The target is an acyl-CoA thioesterase from Nonomuraea.

Target sequence: MVRFADIDSQGHVNNVRFLDYLEDARWGMLHVDPFKAGEVPFKGLVVSRHEIDYRRPLGYRAEPVRVETWVTEIRPVRFTLSYEIRDDEGLYVTAASVLVAYDVEREAPRRLTPDELAYLKRFA

Starting minibinder sequence: HYEEKELLKSFYDPKKDAIIEIYLLRVIDDNGKLSKYLIINIYSVYKDDDGEPHYRVIIITIPL

Structure prediction before any mutation:
Amino acid sequence: MVRFADIDSQGHVNNVRFLDYLEDARWGMLHVDPFKAGEVPFKGLVVSRHEIDYRRPLGYRAEPVRVETWVTEIRPVRFTLSYEIRDDEGLYVTAASVLVAYDVEREAPRRLTPDELAYLKRFA
Amino acid sequence: HYEEKELLKSFYDPKKDAIIEIYLLRVIDDNGKLSKYLIINIYSVYKDDDGEPHYRVIIITIPL
């Protein structure tokens, strides 16, 4: 499946593609890193809200872009991630996402498990 | 306009304590021009200047 939507006519990353960069960081934190550490993977999460501030345009180039995420709020059935996208030249995006723990089979919110809470607190 | 991303390789680098993913990105612009990029995502934990842990992905885009 193609995840990246569009490159504008000037070769700059359009604003929709910043969502893909945020998703890469979120995926890494919630699925890649726990699997690497041998911890129980997160089960069933949905994003209920994004807030994104587009501060500066970014083009495709060889210089690395850093997407950092951390936990800013934990509630019994949801938590908030905050993000920054930057390089050595500046800050391109600040953002936040609210994620809700979700039981896919029941199609309903669920409580975060103790293992999920402990993992999230590592980045709080 | 069209875009396709293909995972080429994924591995753990124990020296960096990081997961590395390598993708081939193909983009066809509105004029029909094909551009190819190598995308390297490096997933790790990073501590900020205050020692607080952040999760970080470094995204490197290399035109081919």

Every structure and binding outcome here is a computed prediction, not an experimental measurement.

Does p.Leu25Tyr weaken the binder's predicted hold on the target?

Result: No, predicted binding is about the same. Leu25, on the binder's second strand, rests against target Tyr60, whereas the tyrosine only grazes target Arg17. New packing elsewhere, including binder Val45 against target Pro34, may make up for the loss. The starting design remains the running best.

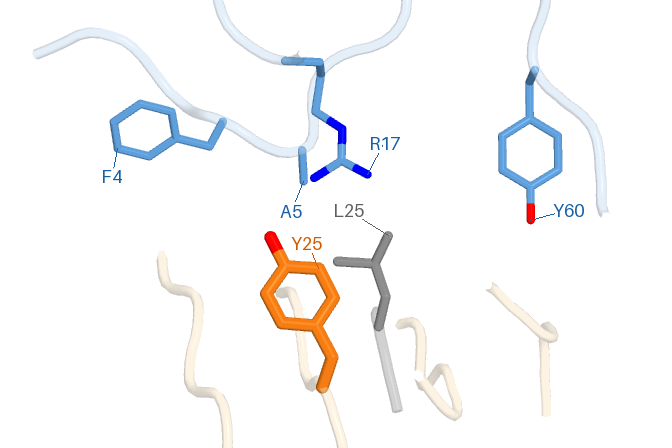
Close-up of p.Leu25Tyr near target Arg17 and Tyr60, with the old side chain gray, the new one orange and target residues blue. Here and below, any dashes link polar atoms that lie close in one sampled model; the discussion ignores those that don't recur across predictions.

Is p.Thr61Val harmful or helpful?

Result: Harmful, according to the prediction. Thr61, on the binder's fourth strand, lies against target Tyr60, and the valine candidate cannot be placed reliably on the target. Valine is about the same size but has a methyl in place of the hydroxyl, so polarity may matter here. Threonine stays.

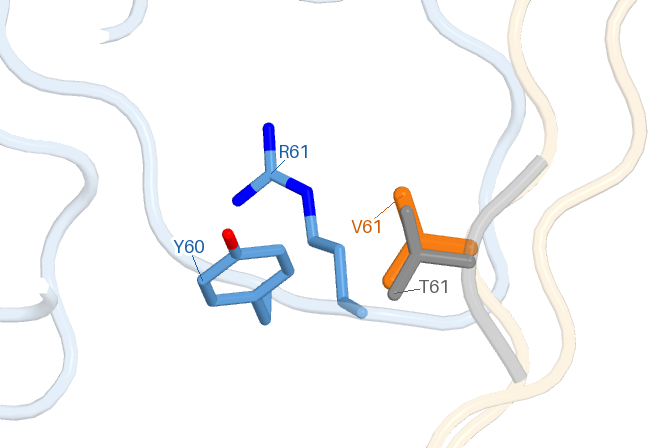
The p.Thr61Val candidate laid onto the earlier pose, beside target Tyr60 and Arg61.

Is it true that a candidate with p.Lys5Met and p.Arg56Phe is predicted to bind more poorly than the running best?

Result: Yes, it is. Binder Lys5 lightly touches target Asp24, and binder Arg56 lies against target Arg66 and Glu68. With both replaced, no dependable pose emerges. Each mutation removes a positive charge near an acidic residue, a plausible cost, but their effects cannot be separated. Neither is kept.

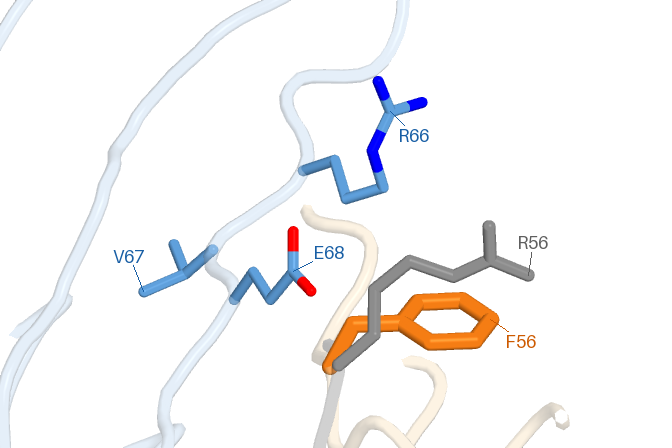
Close-up of p.Arg56Phe with target Arg66, Val67 and Glu68.

Do p.Glu3Asp and p.Tyr55Val together make this a weaker binder?

Result: Yes, weaker in the prediction, and both are dropped. Binder Glu3 forms a salt bridge with target Arg17. Binder Tyr55 nestles against target Gly28, Met29 and Phe123 and hydrogen-bonds to the Gly28 backbone, while its own backbone pairs with target Thr69. The candidate has no trustworthy pose. Aspartate has less reach than glutamate, and valine cannot fill a ring's space, so either could be responsible.

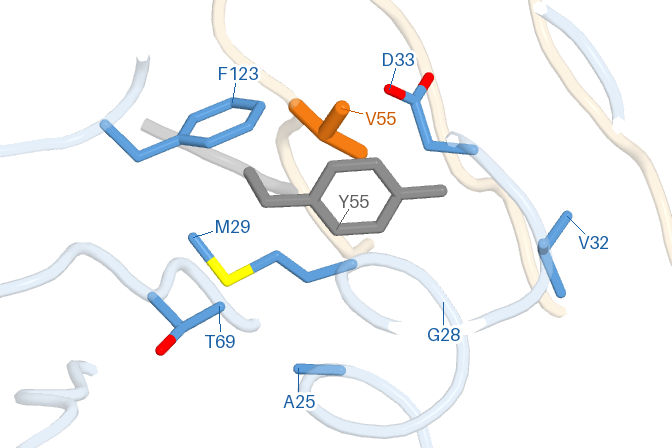
The p.Tyr55Val mutation laid onto the earlier pose, among target Gly28, Met29, Thr69 and Phe123.

Does p.Ile19Tyr hurt or help?

Result: It hurts predicted binding. Ile19, on the binder's second strand, makes a hydrophobic contact with target Val32. With tyrosine there, the binder's placement becomes uncertain, perhaps because the long ring is too bulky for this spot. The running best keeps isoleucine.

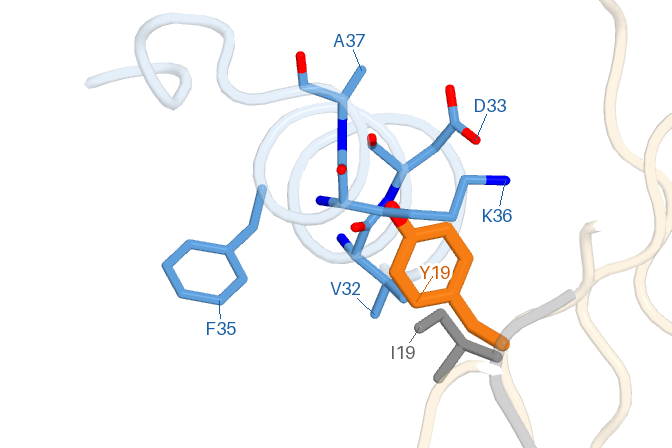
The p.Ile19Tyr candidate laid onto the earlier pose, near target Val32, Phe35 and Lys36.

Should we expect the p.His1Gly candidate to bind more poorly than the running best?

Result: No, modelled binding is comparable. His1 sits in a loop at the binder's very beginning and only brushes target Ala5, while glycine makes no lasting contact. There seems to be little to lose here, and the running best stays as it is.

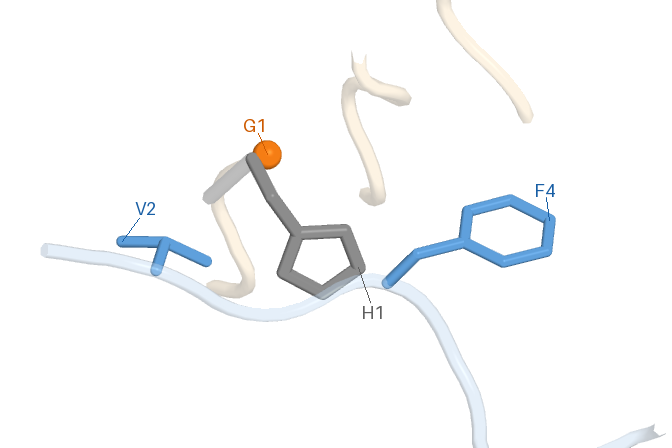
Close-up of p.His1Gly near target Val2 and Phe4, with the old binder laid onto the new pose.

Does p.Ile58Phe weaken binding?

Result: Yes, predicted binding is weaker. Ile58, on the binder's fourth strand, skims target Pro64, Val65 and Arg66, and the phenylalanine candidate finds no convincing pose. Such light contacts do not explain the loss. Isoleucine's branching next to the backbone favors strands, so its role may be structural, or the ring may simply not fit. The mutation is discarded.

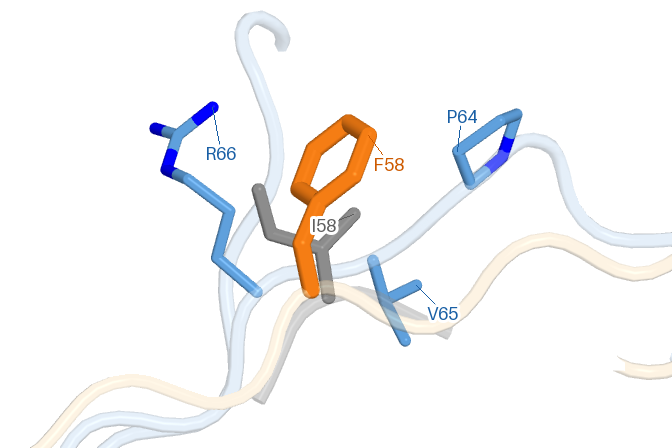
Close-up of p.Ile58Phe with target Pro64, Val65 and Arg66.

Is p.Glu3Leu harmful or helpful?

Result: Neither, by the prediction, and it is not adopted. Binder Glu3 gives up its salt bridge with target Arg17, and leucine just reaches target Tyr60. The bridge therefore looks dispensable, as exposed ion pairs often are. That makes p.Tyr55Val the likelier culprit in the earlier pair, although aspartate at binder position 3 is untested alone.

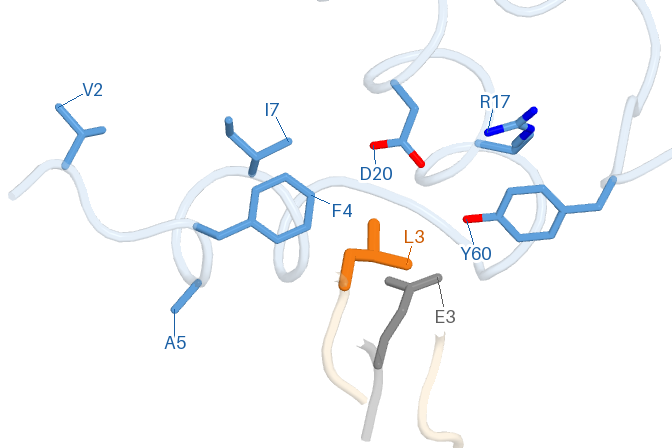
Close-up of p.Glu3Leu with target Arg17, Asp20 and Tyr60.

Is the p.Asp17Glu candidate a poorer binder than the running best?

Result: No, computed binding is comparable. Neither acid holds a steady contact with the target from this position on the binder's second strand, and the charge is unchanged. Binder Val45 picks up packing against target Pro34, to no evident benefit. Aspartate stays.

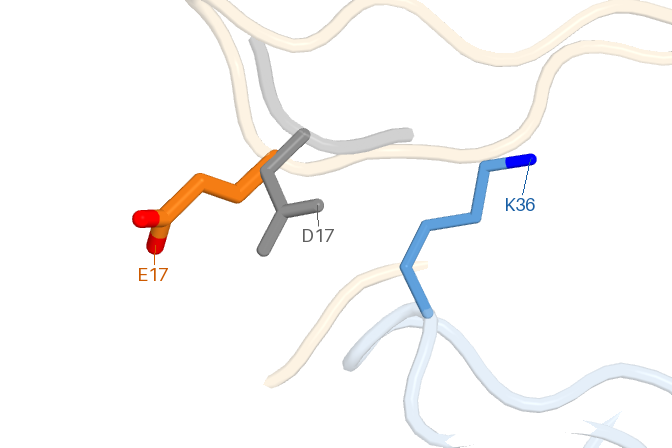
Close-up of p.Asp17Glu with target Lys36.

Do p.Lys5Glu and p.Ile19Tyr together loosen the binder's hold?

Result: Yes, the predicted hold is weaker. In the running best, binder Lys5 grazes target Asp24 and binder Ile19 meets target Val32, but this candidate cannot be positioned with confidence. Because p.Ile19Tyr is already unfavorable alone, we learn little about the charge reversal. Both mutations are left behind.

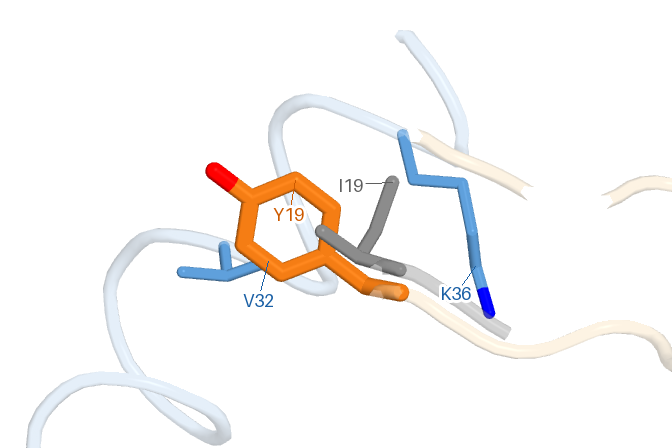
The p.Ile19Tyr mutation laid onto the earlier pose, beside target Val32 and Lys36.

Is p.His54Arg harmful or helpful?

Result: Helpful, according to the prediction, and this candidate becomes the running best. Both histidine and arginine lie against target Trp70 from the binder's fourth strand, so the contacts alone do not explain the gain. Arginine is longer and more reliably charged, which may suit an aromatic surface with the target's acidic Glu68 nearby.

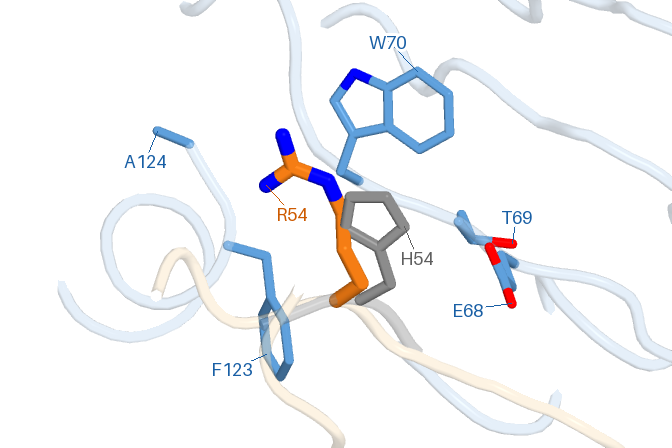
Close-up of p.His54Arg with target Glu68, Thr69 and Trp70.

Is it true that adding p.Ile60Val gives a poorer binder than the new running best?

Result: No, predicted binding is comparable. Valine is a carbon shorter but keeps both the strand-friendly branching and the contact with target Pro64. A close approach between binder Glu3 and target Asp20, both negative, also disappears without any clear payoff. The running best retains Ile60.

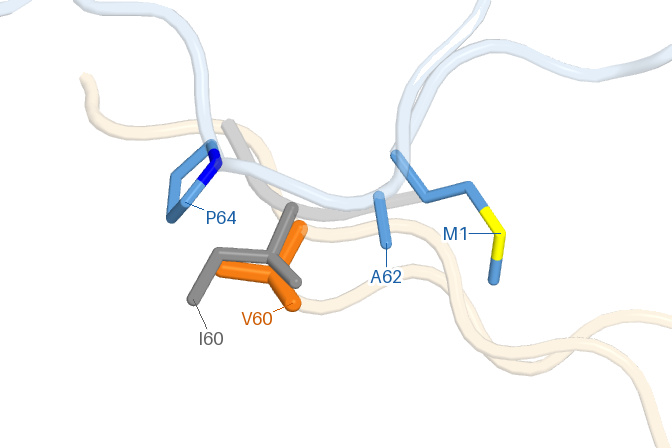
Close-up of p.Ile60Val with target Met1, Ala62 and Pro64.

Does p.Ile59Phe make this a weaker binder?

Result: No, modelled binding is essentially unchanged. Like binder Ile59, phenylalanine touches target Tyr21 and pairs its backbone with target Val65, and it also reaches target Asp24 and Val67. However, Asp24 loses its salt bridge with binder Lys5 and its hydrogen bond with binder Asn41. Extra packing and lost polar contacts may cancel out, and the mutation is not kept.

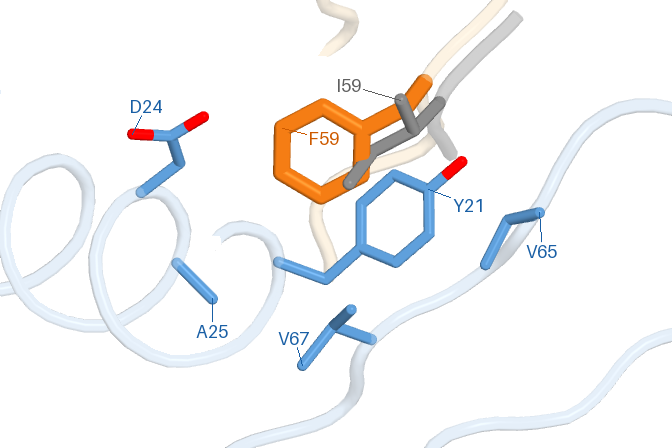
Close-up of p.Ile59Phe with target Tyr21, Asp24, Val65 and Val67.

Does p.Glu21Phe hurt or help?

Result: It helps predicted binding and joins p.His54Arg in the running best. Glu21, on the binder's second strand, hardly reaches target Val32, whereas phenylalanine settles against both Val32 and target Trp27. A ring probably suits this hydrophobic patch better than a charge that prefers water. Elsewhere, binder Tyr43 gains a hydrogen bond to the backbone of target Asp24, and binder Ile58 closes up against target Arg66.

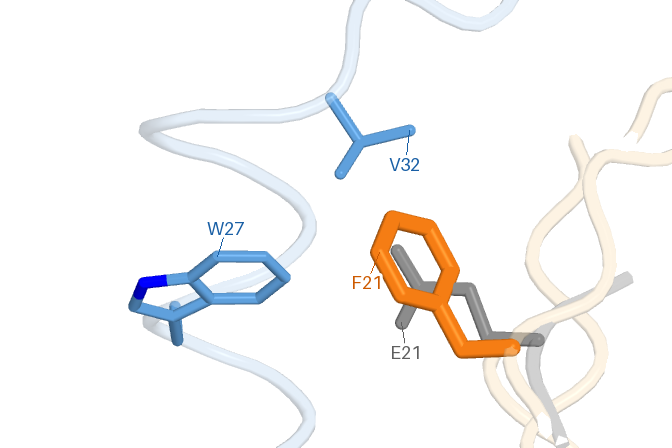
Close-up of p.Glu21Phe with target Trp27 and Val32.

Would a candidate with p.Tyr46His and p.Arg54Tyr bind more poorly than the running best?

Result: Yes, far more poorly in the prediction. In the running best, binder Tyr46 leans on target Glu68, while binder Arg54 covers target Trp70 and now forms salt bridges with target Glu68 and Glu84. The candidate adopts a different pose, with His46 making no stable contact and Tyr54 meeting target Asp53 and Arg55 instead. Losing the salt bridges is a plausible cause, but the mutations are not tested separately. Both are rejected.

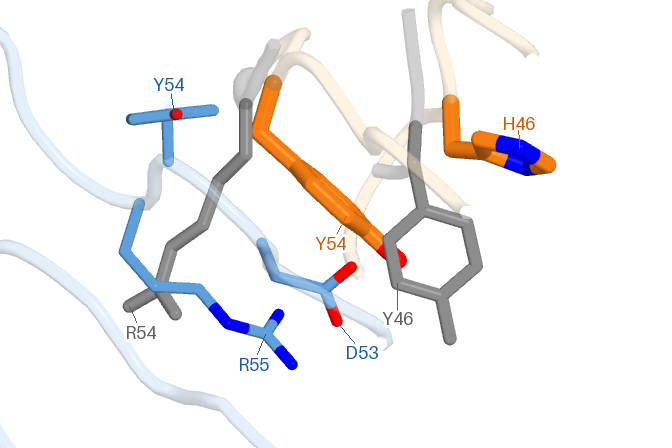
Close-up of p.Arg54Tyr and p.Tyr46His with target Asp53, Tyr54 and Arg55, the old binder laid onto the new pose.

Do p.Lys5Glu and p.Arg56Lys together weaken binding?

Result: Yes, predicted binding is far weaker, and neither is kept. Binder Lys5 forms a salt bridge with target Asp24, whereas glutamate finds no steady partner. Binder Lys56 preserves arginine's contact with target Glu68 and adds target Arg66, and binder Tyr46 gains a hydrogen bond to Glu68. Putting a negative charge near Asp24 looks like the more damaging change, though no candidate isolates it.

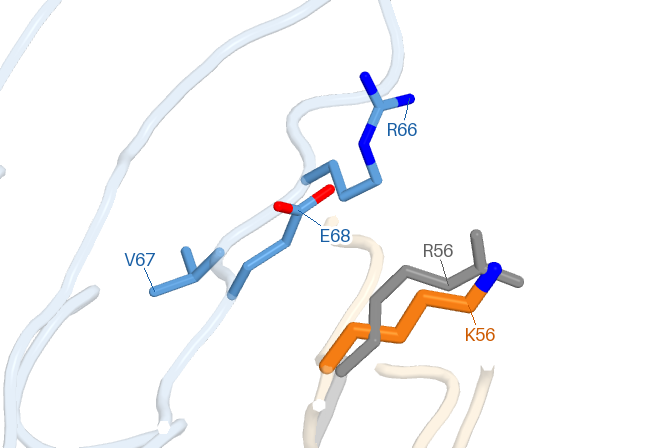
Close-up of p.Arg56Lys with target Arg66, Val67 and Glu68.

Is the combination of p.Val27Asn and p.Tyr43Asp harmful or helpful?

Result: Helpful, by the prediction, and both enter the running best. Binder Val27 only brushes target Arg3, and asparagine makes no lasting contact. On the binder's third strand, Tyr43 lies against target Gly28 and hydrogen-bonds to the backbone of target Asp24, while aspartate merely grazes Gly28. Elsewhere, binder Ile19 shifts from target Val32 to Lys36 and binder Tyr55 gains target Asp33, but packing against target Trp27 and Pro34 is lost. These contacts do not explain the improvement, and neither mutation can claim it alone.

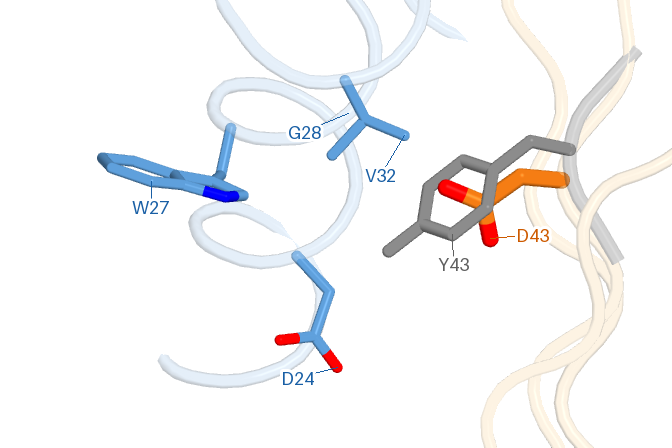
Close-up of p.Tyr43Asp with target Asp24, Trp27, Gly28 and Val32.

Is it true that a candidate with p.Ile19Val and p.Pro53Asn binds more poorly than the running best?

Result: No, it is predicted to bind more strongly, and both mutations are carried forward. Binder Ile19 rests on target Lys36, whereas the smaller valine returns to target Val32. Binder Asn53 keeps proline's contact with target Phe123 and adds a hydrogen bond to the backbone of target Arg122, something proline cannot donate. A close approach between binder Lys5 and target Arg17, both positive, also disappears. Either mutation, or both, could account for the gain.

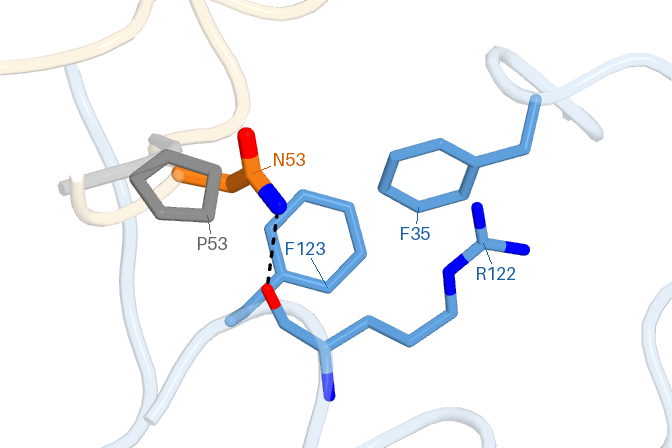
Close-up of p.Pro53Asn with target Phe35, Arg122 and Phe123.

That candidate is the best overall, carrying p.Ile19Val, p.Glu21Phe, p.Val27Asn, p.Tyr43Asp, p.Pro53Asn and p.His54Arg. It is predicted to bind far better than the starting design, and its interface is modelled with confidence.

Final sequence: HYEEKELLKSFYDPKKDAVIFIYLLRNIDDNGKLSKYLIINIDSVYKDDDGENRYRVIIITIPL

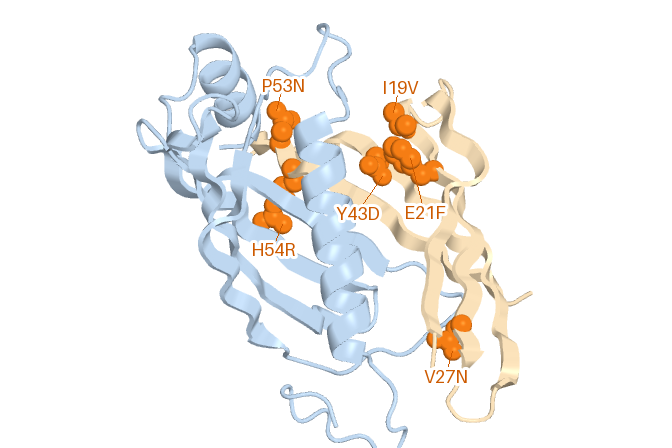
The whole final complex, with the target pale blue, the binder pale orange and side chains that differ from the start shown as orange spheres.

Against this target, the predictions favor a binder whose fourth strand pairs with a target strand, with binder Tyr55, Val57 and Ile59 making backbone hydrogen bonds to target Thr69, Val67 and Val65. Along that binder strand, the favored design has tyrosine at 55 against the target's helices, arginine at 54 facing target Trp70, Glu68 and Glu84, and arginine at 56 beside Glu68. Binder position 58 prefers isoleucine to phenylalanine and 61 prefers threonine to valine, while 59 tolerates a ring and 60 a smaller branched side chain.

On the binder's other strands, the predictions favor an aromatic residue at 21 for target Trp27 and Val32, a compact hydrophobic one at 19, and probably a positive charge at 5, where lysine bridges to target Asp20 and Asp24. The evidence for binder Lys5, Asn27, Asp43, Asn53, Tyr55 and Arg56 comes only from paired mutations, so it is less certain. The clearest things to avoid in the binder are bulky rings at 19 and 58 and valine at 61. More tentatively, avoid shrinking Tyr55 or removing the positive charges that face the target's acidic residues.